The starting design was a nanobody against a HicB family antitoxin from an alphaproteobacterial type II toxin-antitoxin system. It sat across a target strand and the acidic helix beside it.

Target: MKRYRGFVPDIWWEEDDAAFHGRVSNVSDMIHFSAGSMTELQNAFEDSVDDYLEFCAEKGIEPKKPYSGRLALRLDPEVHAMADEAAKRTGRSLNQWIMDTVSEAASAENDRRRIRIRNR

Starting nanobody: QVQLQESGGGVVGPGGSLRLACAFSGRTSIIQAIAWFRQTPGEERDFVAAIKWFSGKTSYGDFVEGRFTITRDNAKNTVNLQMNFLKPEDTADYYCAARPGVFSPERIFYWGQGTQVTVSS

Predicted starting complex, target first:
């Protein structure tokens, strides 16, 4: 399926519903869609993104940005070298090593934030 | 954006039948399910019936007791509620509702304007 307005679809066949289902994978908000065929699924995806954006505008809510997964990164040369060596040591590309490391750190931070919100 | 319009309400005697229709327009591809609710003045809306858009799986409120049937007309973008053996307790405003795939507590359904059903002798 094609991206739409920066939103990325993740799709599957749902046996219980006998239909194609999908969700937007690159925002935190819940945007689901479904259809009886792949052609209809693309239309349902695009219409659900449009509905989400129109709903946000109507309520004065800032829509979540669809993340591209691309960013420019500047590292100190020493940090760059250490990361590259760690990636090689584990059989990963630098990009893969950075992605895994950032994913772990972000997950740990989200867990700490949830605990603090509950304790407040 | 989905617009819904109910029709088929009216006045009928006890034991009578009515057929309500709900027509959809706008961005109908976002619809996951269609439901009927009813409301009497001063009370919250009561669930009557629902149909899943693709599977056609149906569910009913307990008070229906097999008297109502929800169906989808694939050709006309409509959902119908056949109401049989009507009782005075069924007197209410009946609302059609569409559940989209975008979840938000601020909007769970798109709502129609309602159609009045009155069951009186």

All structures and binding outcomes here were computed rather than measured. Numbering is sequential along each chain, not by an antibody scheme.

In CDR1, Arg27, Ser29 and Ile30 lay along the helix around target Asp47. In CDR2, Phe54 covered a patch around target Ala35. CDR3 made backbone hydrogen bonds from Gly101 and Phe103 to target His32 and Met30, while its Arg107 and Tyr110 engaged target Asp51. Each round began from the best design so far, the reference.

## Round 1: positions 54 and 109

Leucine went in place of Phe54, which touched target Ala19, Ser34, Ala35 and Gly36, and tyrosine in place of Phe109, which had no steady contact. With these, the nanobody was predicted to bind better and became the reference. Leu54 kept all but the Gly36 contact, and Tyr109 stayed uninvolved. Binder Lys52 gained a salt bridge to target Asp17 as Ser55 lost its backbone bond there. The smaller side chain may have let CDR2 resettle, though neither substitution was tested alone.

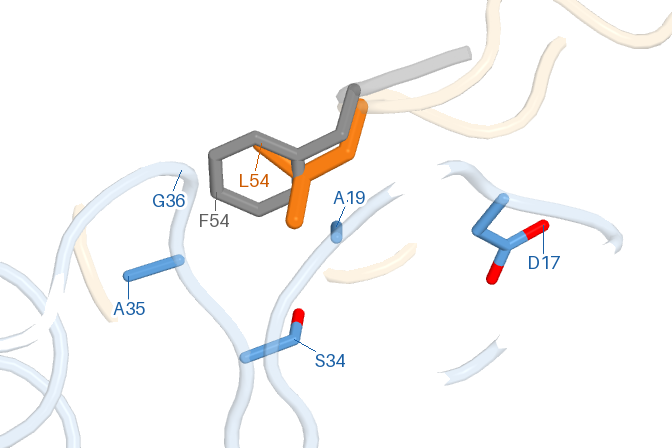
Leucine (orange) in place of Phe54 (gray), with target Asp17, Ala19 and Ser34 to Gly36 in blue. Each close-up shows one of several predicted models, with close polar atoms joined by dashes; the text counts only contacts that most of the models share.

## Round 2: positions 27 and 52

Asparagine went in place of Arg27, which paired with target Glu54, and arginine in place of Lys52, the partner of target Asp17. The predicted consequence was greatly weakened binding, with no reliable docking. Disturbing two salt bridges to an acidic surface may have been too costly.

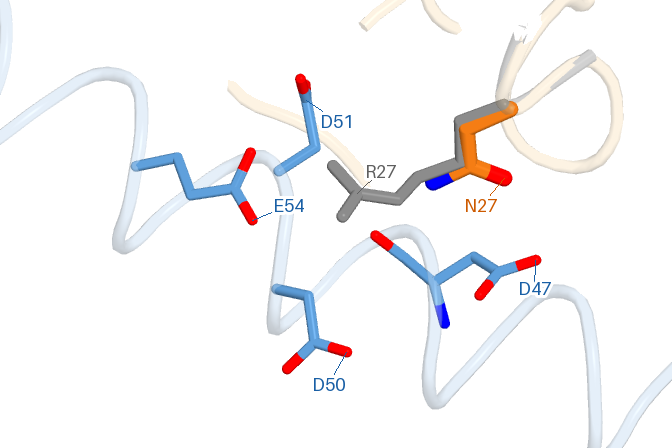
Asparagine in place of Arg27, overlaid on the earlier pose near target Asp47 and Glu54.

## Round 3: positions 29 and 107

Glutamate went in place of Ser29, hydrogen-bonded to target Asp47, and proline in place of Arg107, which met target Asp51 and Phe55. The pair was expected to weaken the complex severely. No convincing pose emerged, perhaps because adding negative charge and removing positive charge both suited the acidic helix poorly.

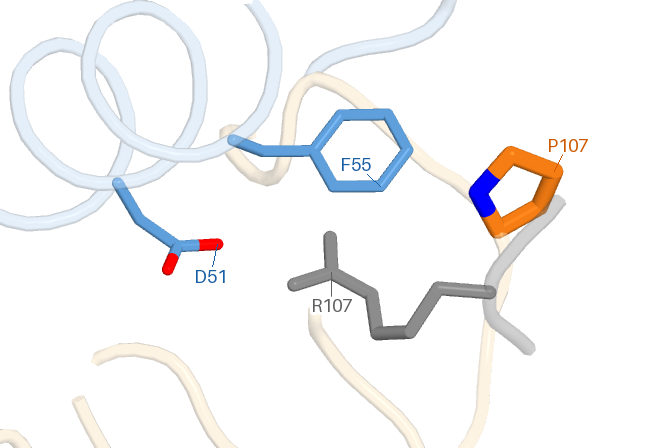
Proline in place of Arg107, overlaid on the earlier pose near target Asp51 and Phe55.

## Round 4: positions 101 and 107

Aspartate went in place of Gly101, the backbone partner of target His32, and asparagine in place of Arg107, which paired with target Asp51. This was a far weaker predicted binder than the reference, and its placement was uncertain. Charge could again have been responsible, as could crowding against the strand.

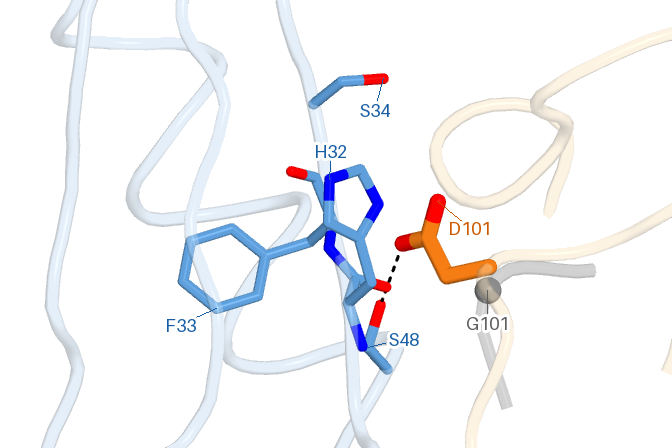
Aspartate in place of Gly101, near target His32, Phe33 and Ser48.

## Round 5: positions 101 and 103

Arginine in place of Gly101 and isoleucine in place of Phe103 altered the backbone partners of target His32 and Met30. So changed, the nanobody was predicted to bind much worse and lacked a dependable pose. Both charges had now accompanied losses at 101, suggesting a problem of space or backbone shape.

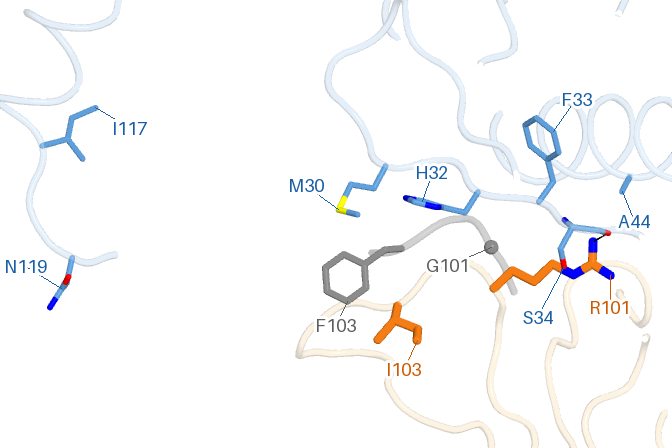
Arginine in place of Gly101 and isoleucine in place of Phe103, with target Met30 and His32.

## Round 6: positions 101 and 103

Glutamine went in place of Gly101 and tyrosine in place of Phe103, again opposite target His32 and Met30. The computed result was sharply weakened binding, with no clear docking. Even a neutral side chain at 101 may have disrupted backbone pairing, though the tyrosine could have contributed.

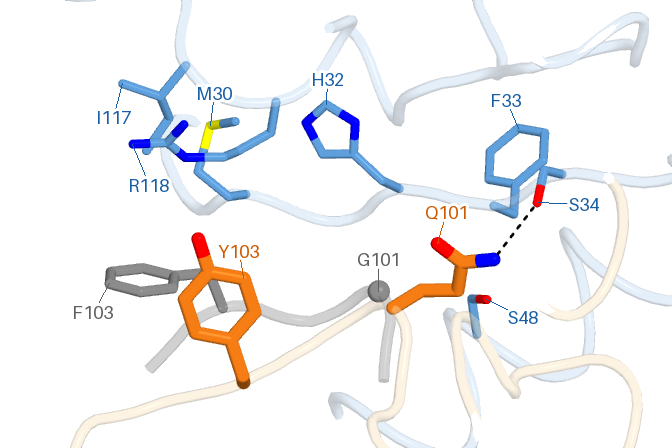
Glutamine in place of Gly101 and tyrosine in place of Phe103, with target Met30 and His32.

## Round 7: positions 32 and 110

Arginine went in place of Gln32 and methionine in place of Tyr110, which hydrogen-bonded to target Ser34 and Asp51 respectively. The complex was expected to be much weaker, and its geometry was unresolved. Methionine lacks the bonding hydroxyl, and arginine may have been too long for glutamine's site.

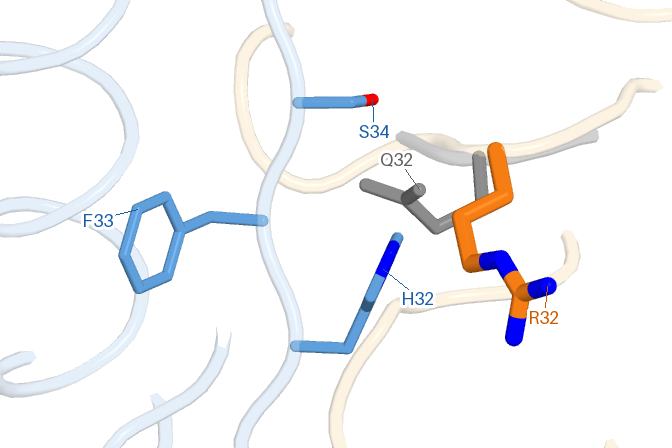
Arginine in place of Gln32, near target His32, Phe33 and Ser34.

## Round 8: positions 55 and 102

Glycine went in place of Ser55, which rested on target Asp17, and leucine in place of Val102, which touched target Ile31 and Tyr52. This made a stronger predicted binder, and both substitutions were kept. Gly55 only grazed Asp17, while Leu102 lay against target Tyr52 and Phe55. Binder Ser29 also reached target Ala44, and Arg107 paired with target Glu58. Leucine's longer reach toward the aromatic rings plausibly helped, as might glycine's flexibility.

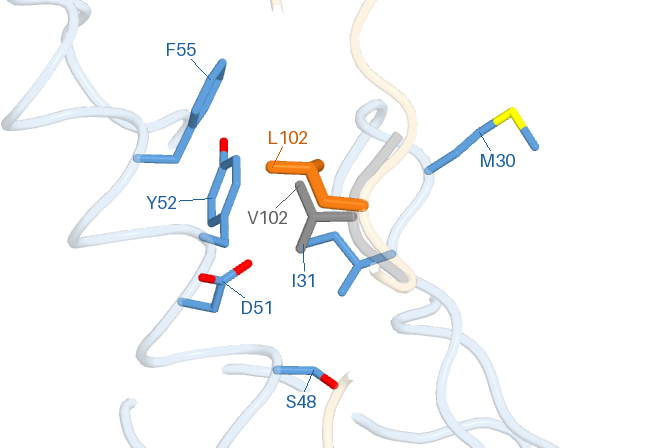
Leucine in place of Val102, among target Ile31, Tyr52 and Phe55.

## Round 9: positions 55 and 103

Proline went in place of Gly55, beside target Asp17, and isoleucine in place of Phe103, against target Met30. With both, the nanobody was predicted to bind about equally well, so the reference stood. Pro55 leaned on Asp17 and Ile103 kept both packing and backbone bonding with Met30, though Arg107 lost target Glu58. A backbone bond can survive a side-chain swap, and this tolerance pointed to Arg101 as round 5's likelier problem.

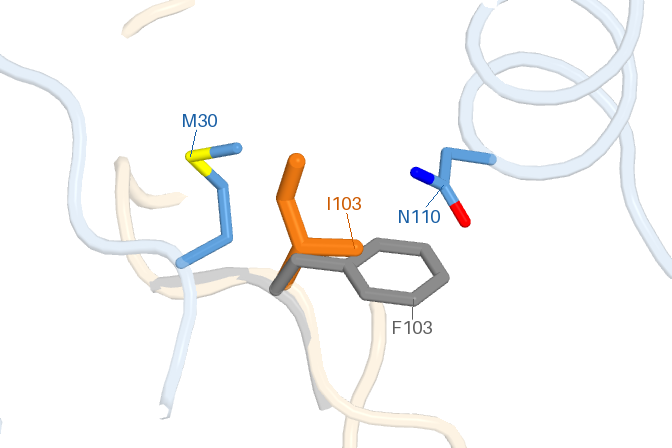
Isoleucine in place of Phe103, near target Met30 and Asn110, with the old binder overlaid on the new pose.

## Round 10: positions 27 and 102

Glycine went in place of Arg27, which lay along target Asp47, Asp50, Asp51 and Glu54, and histidine in place of Leu102, against target Tyr52 and Phe55. The modelled consequence was a large loss of binding, without a trustworthy pose. Removing the charge or putting a polar ring in the hydrophobic patch could each explain it.

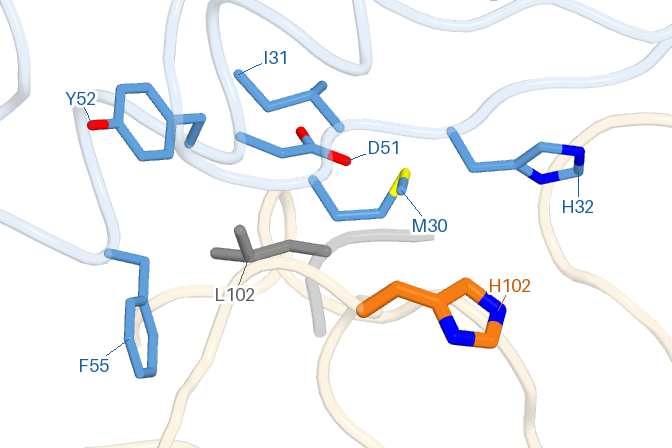
Histidine in place of Leu102, near target Ile31, Tyr52 and Phe55.

## Round 11: positions 29 and 101

Histidine went in place of Ser29, which touched target Ala44 and Asp47, and alanine in place of Gly101, opposite target His32. These were expected to weaken the complex greatly, and docking was uncertain. Perhaps even a methyl was too much at 101, although histidine could have crowded the helix.

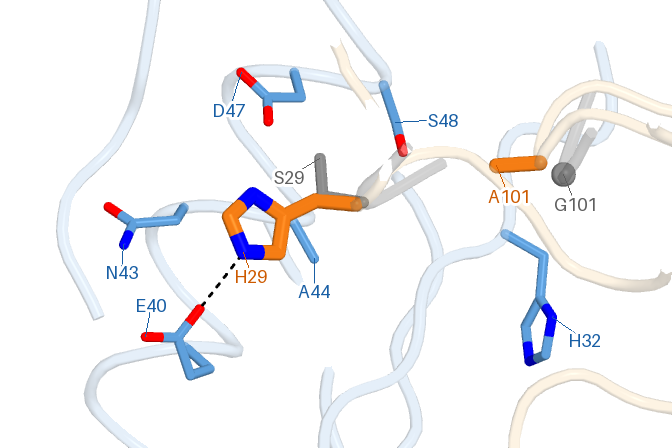
Histidine in place of Ser29 and alanine in place of Gly101, with target His32, Ala44 and Asp47.

## Round 12: positions 30 and 55

Valine went in place of Ile30, seated on target Asp47, Ser48 and Asp51, and leucine in place of Gly55, near target Asp17. Predicted binding fell far below the reference, leaving no reliable contacts to explain why. Valine may have underfilled its site, or leucine strained the CDR2 turn.

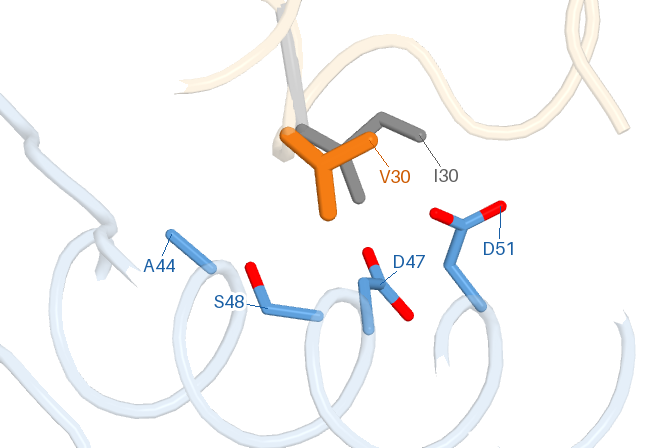
Valine in place of Ile30, overlaid on the earlier pose near target Asp47, Ser48 and Asp51.

## Round 13: positions 101 and 102

Asparagine went in place of Gly101, bonded to target His32, and tyrosine in place of Leu102, against target Tyr52 and Phe55. With these, the nanobody was predicted to bind far worse and could not be placed securely. Earlier rounds made the loss of glycine the stronger suspect.

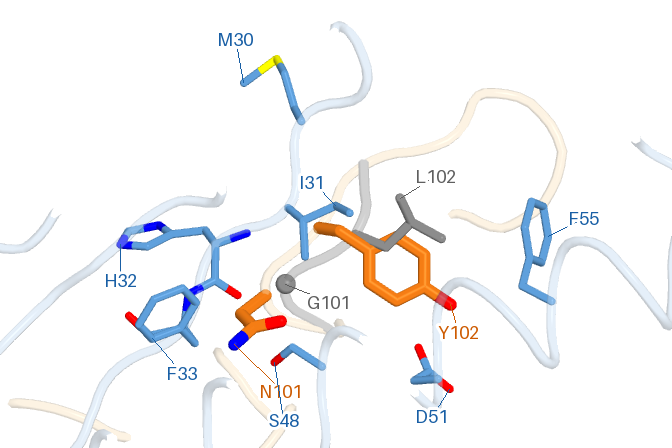
Asparagine in place of Gly101 and tyrosine in place of Leu102, overlaid on the earlier pose near target His32 and Phe55.

## Round 14: positions 27 and 101

Glycine went in place of Arg27, the partner of target Glu54, and asparagine in place of Gly101, the partner of target His32. The computed effect was much weaker binding, with no settled pose. The holds on helix and strand may both have suffered.

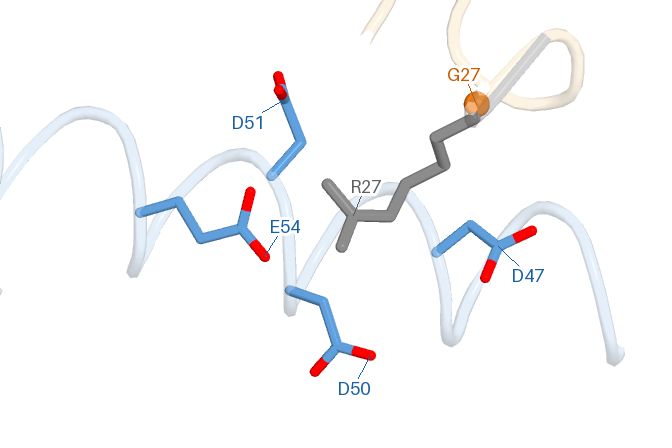
Glycine in place of Arg27, overlaid on the earlier pose near target Asp47, Asp51 and Glu54.

## Round 15: positions 102 and 107

Isoleucine went in place of Leu102, against target Tyr52 and Phe55, and proline in place of Arg107, which met target Phe55 and Glu58. This was expected to weaken the complex, and the reference stayed. Ile102 touched target Asp51 and Tyr52, Pro107 made no lasting contact, and binder Ser104 also left Phe55. New contacts from binder Arg27, Gln32 and Ile108 to target Asp51, Phe33 and Phe55 respectively apparently did not repay the lost packing and salt bridge.

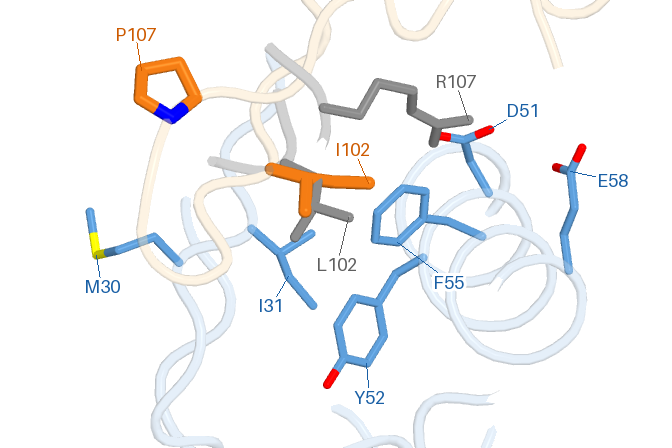
Isoleucine in place of Leu102 and proline in place of Arg107, with target Tyr52, Phe55 and Glu58.

## Round 16: positions 54 and 102

Tyrosine went in place of both Leu54, on target Ala19, Ser34 and Ala35, and Leu102, on target Tyr52 and Phe55. This was a stronger predicted binder and became the reference. Tyr54 kept the same partners, while Tyr102 added target Ile31 and Asp51, hydrogen-bonding to the latter. Binder Gln1 and Arg27 also gained bonds to Asp51. Ile108 took over target Phe55 from Ser104 and Arg107, and Arg107 lost its salt bridge. A ring with a polar tip plausibly suited this acid-edged hydrophobic patch, though Tyr54 may have shared the credit.

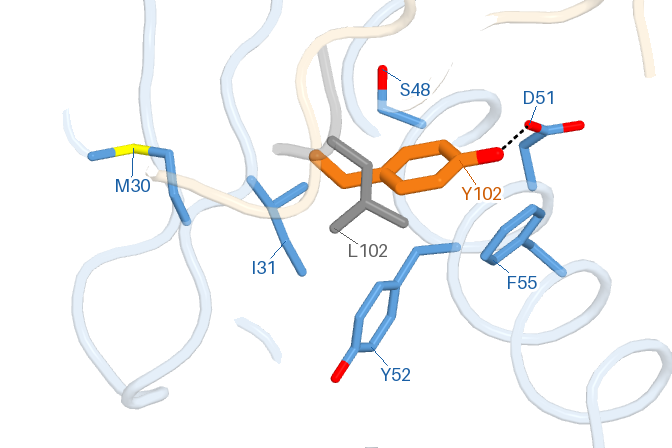
Tyrosine in place of Leu102, among target Ile31, Asp51, Tyr52 and Phe55.

## Round 17: positions 101 and 103

Lysine went in place of Gly101, bonded to target His32, and tyrosine in place of Phe103, which bonded to target Met30 and now nestled among target Asp29, Tyr52, Phe55 and Cys56. With these, the nanobody was predicted to bind far worse, with no credible pose. Losing glycine was again the likely cause, though Tyr103 was never tested with Gly101 intact.

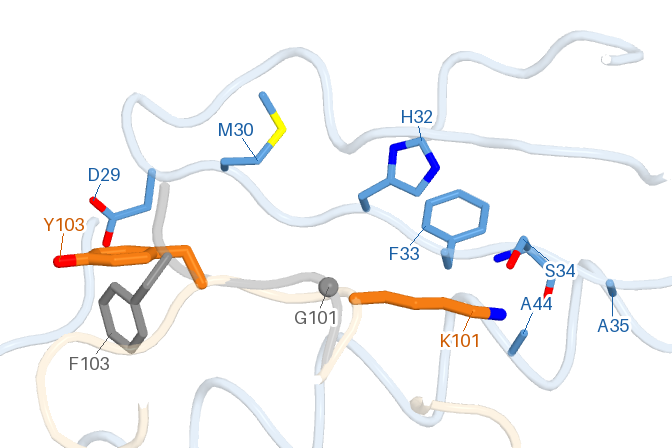
Lysine in place of Gly101 and tyrosine in place of Phe103, overlaid on the earlier pose near target Met30 and His32.

## The resulting design

The best design came from round 16 and carried Tyr54, Gly55, Tyr102 and Tyr109. It was predicted to bind far better than the start, with moderate confidence in its interface.

Final nanobody: QVQLQESGGGVVGPGGSLRLACAFSGRTSIIQAIAWFRQTPGEERDFVAAIKWYGGKTSYGDFVEGRFTITRDNAKNTVNLQMNFLKPEDTADYYCAARPGYFSPERIYYWGQGTQVTVSS

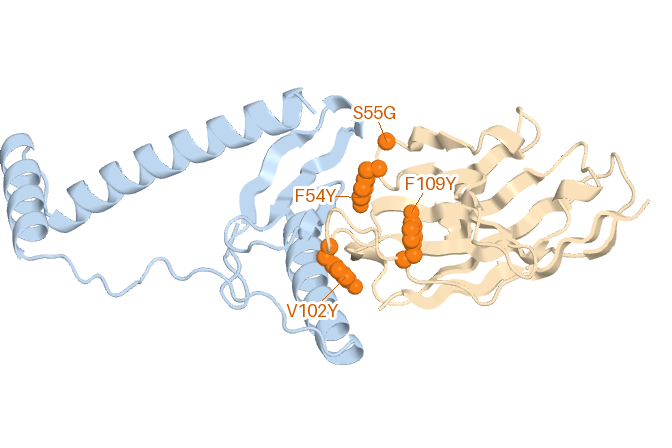
The final complex, with the target pale blue, the binder pale orange and side chains that differ from the start as orange spheres.

The predictions favored backbone pairing from binder positions 101 and 103 to target His32 and Met30, with glycine at 101 and a hydrophobic residue, phenylalanine or isoleucine, at 103. Between them, they favored a tyrosine at 102 that could reach both the target's aromatic rings and its Asp51. In CDR2, leucine or tyrosine suited 54, and glycine or proline suited 55.

The better designs also kept Arg27 and Lys52 against target acids, Ile30 against the helix, and hydrogen bonds from Ser29, Gln32 and Tyr110. Because substitutions came in pairs, these individual preferences remain inferences. The predictions argued against removing positive charge or adding negative charge near the acidic helix and, most consistently, against any side chain at 101.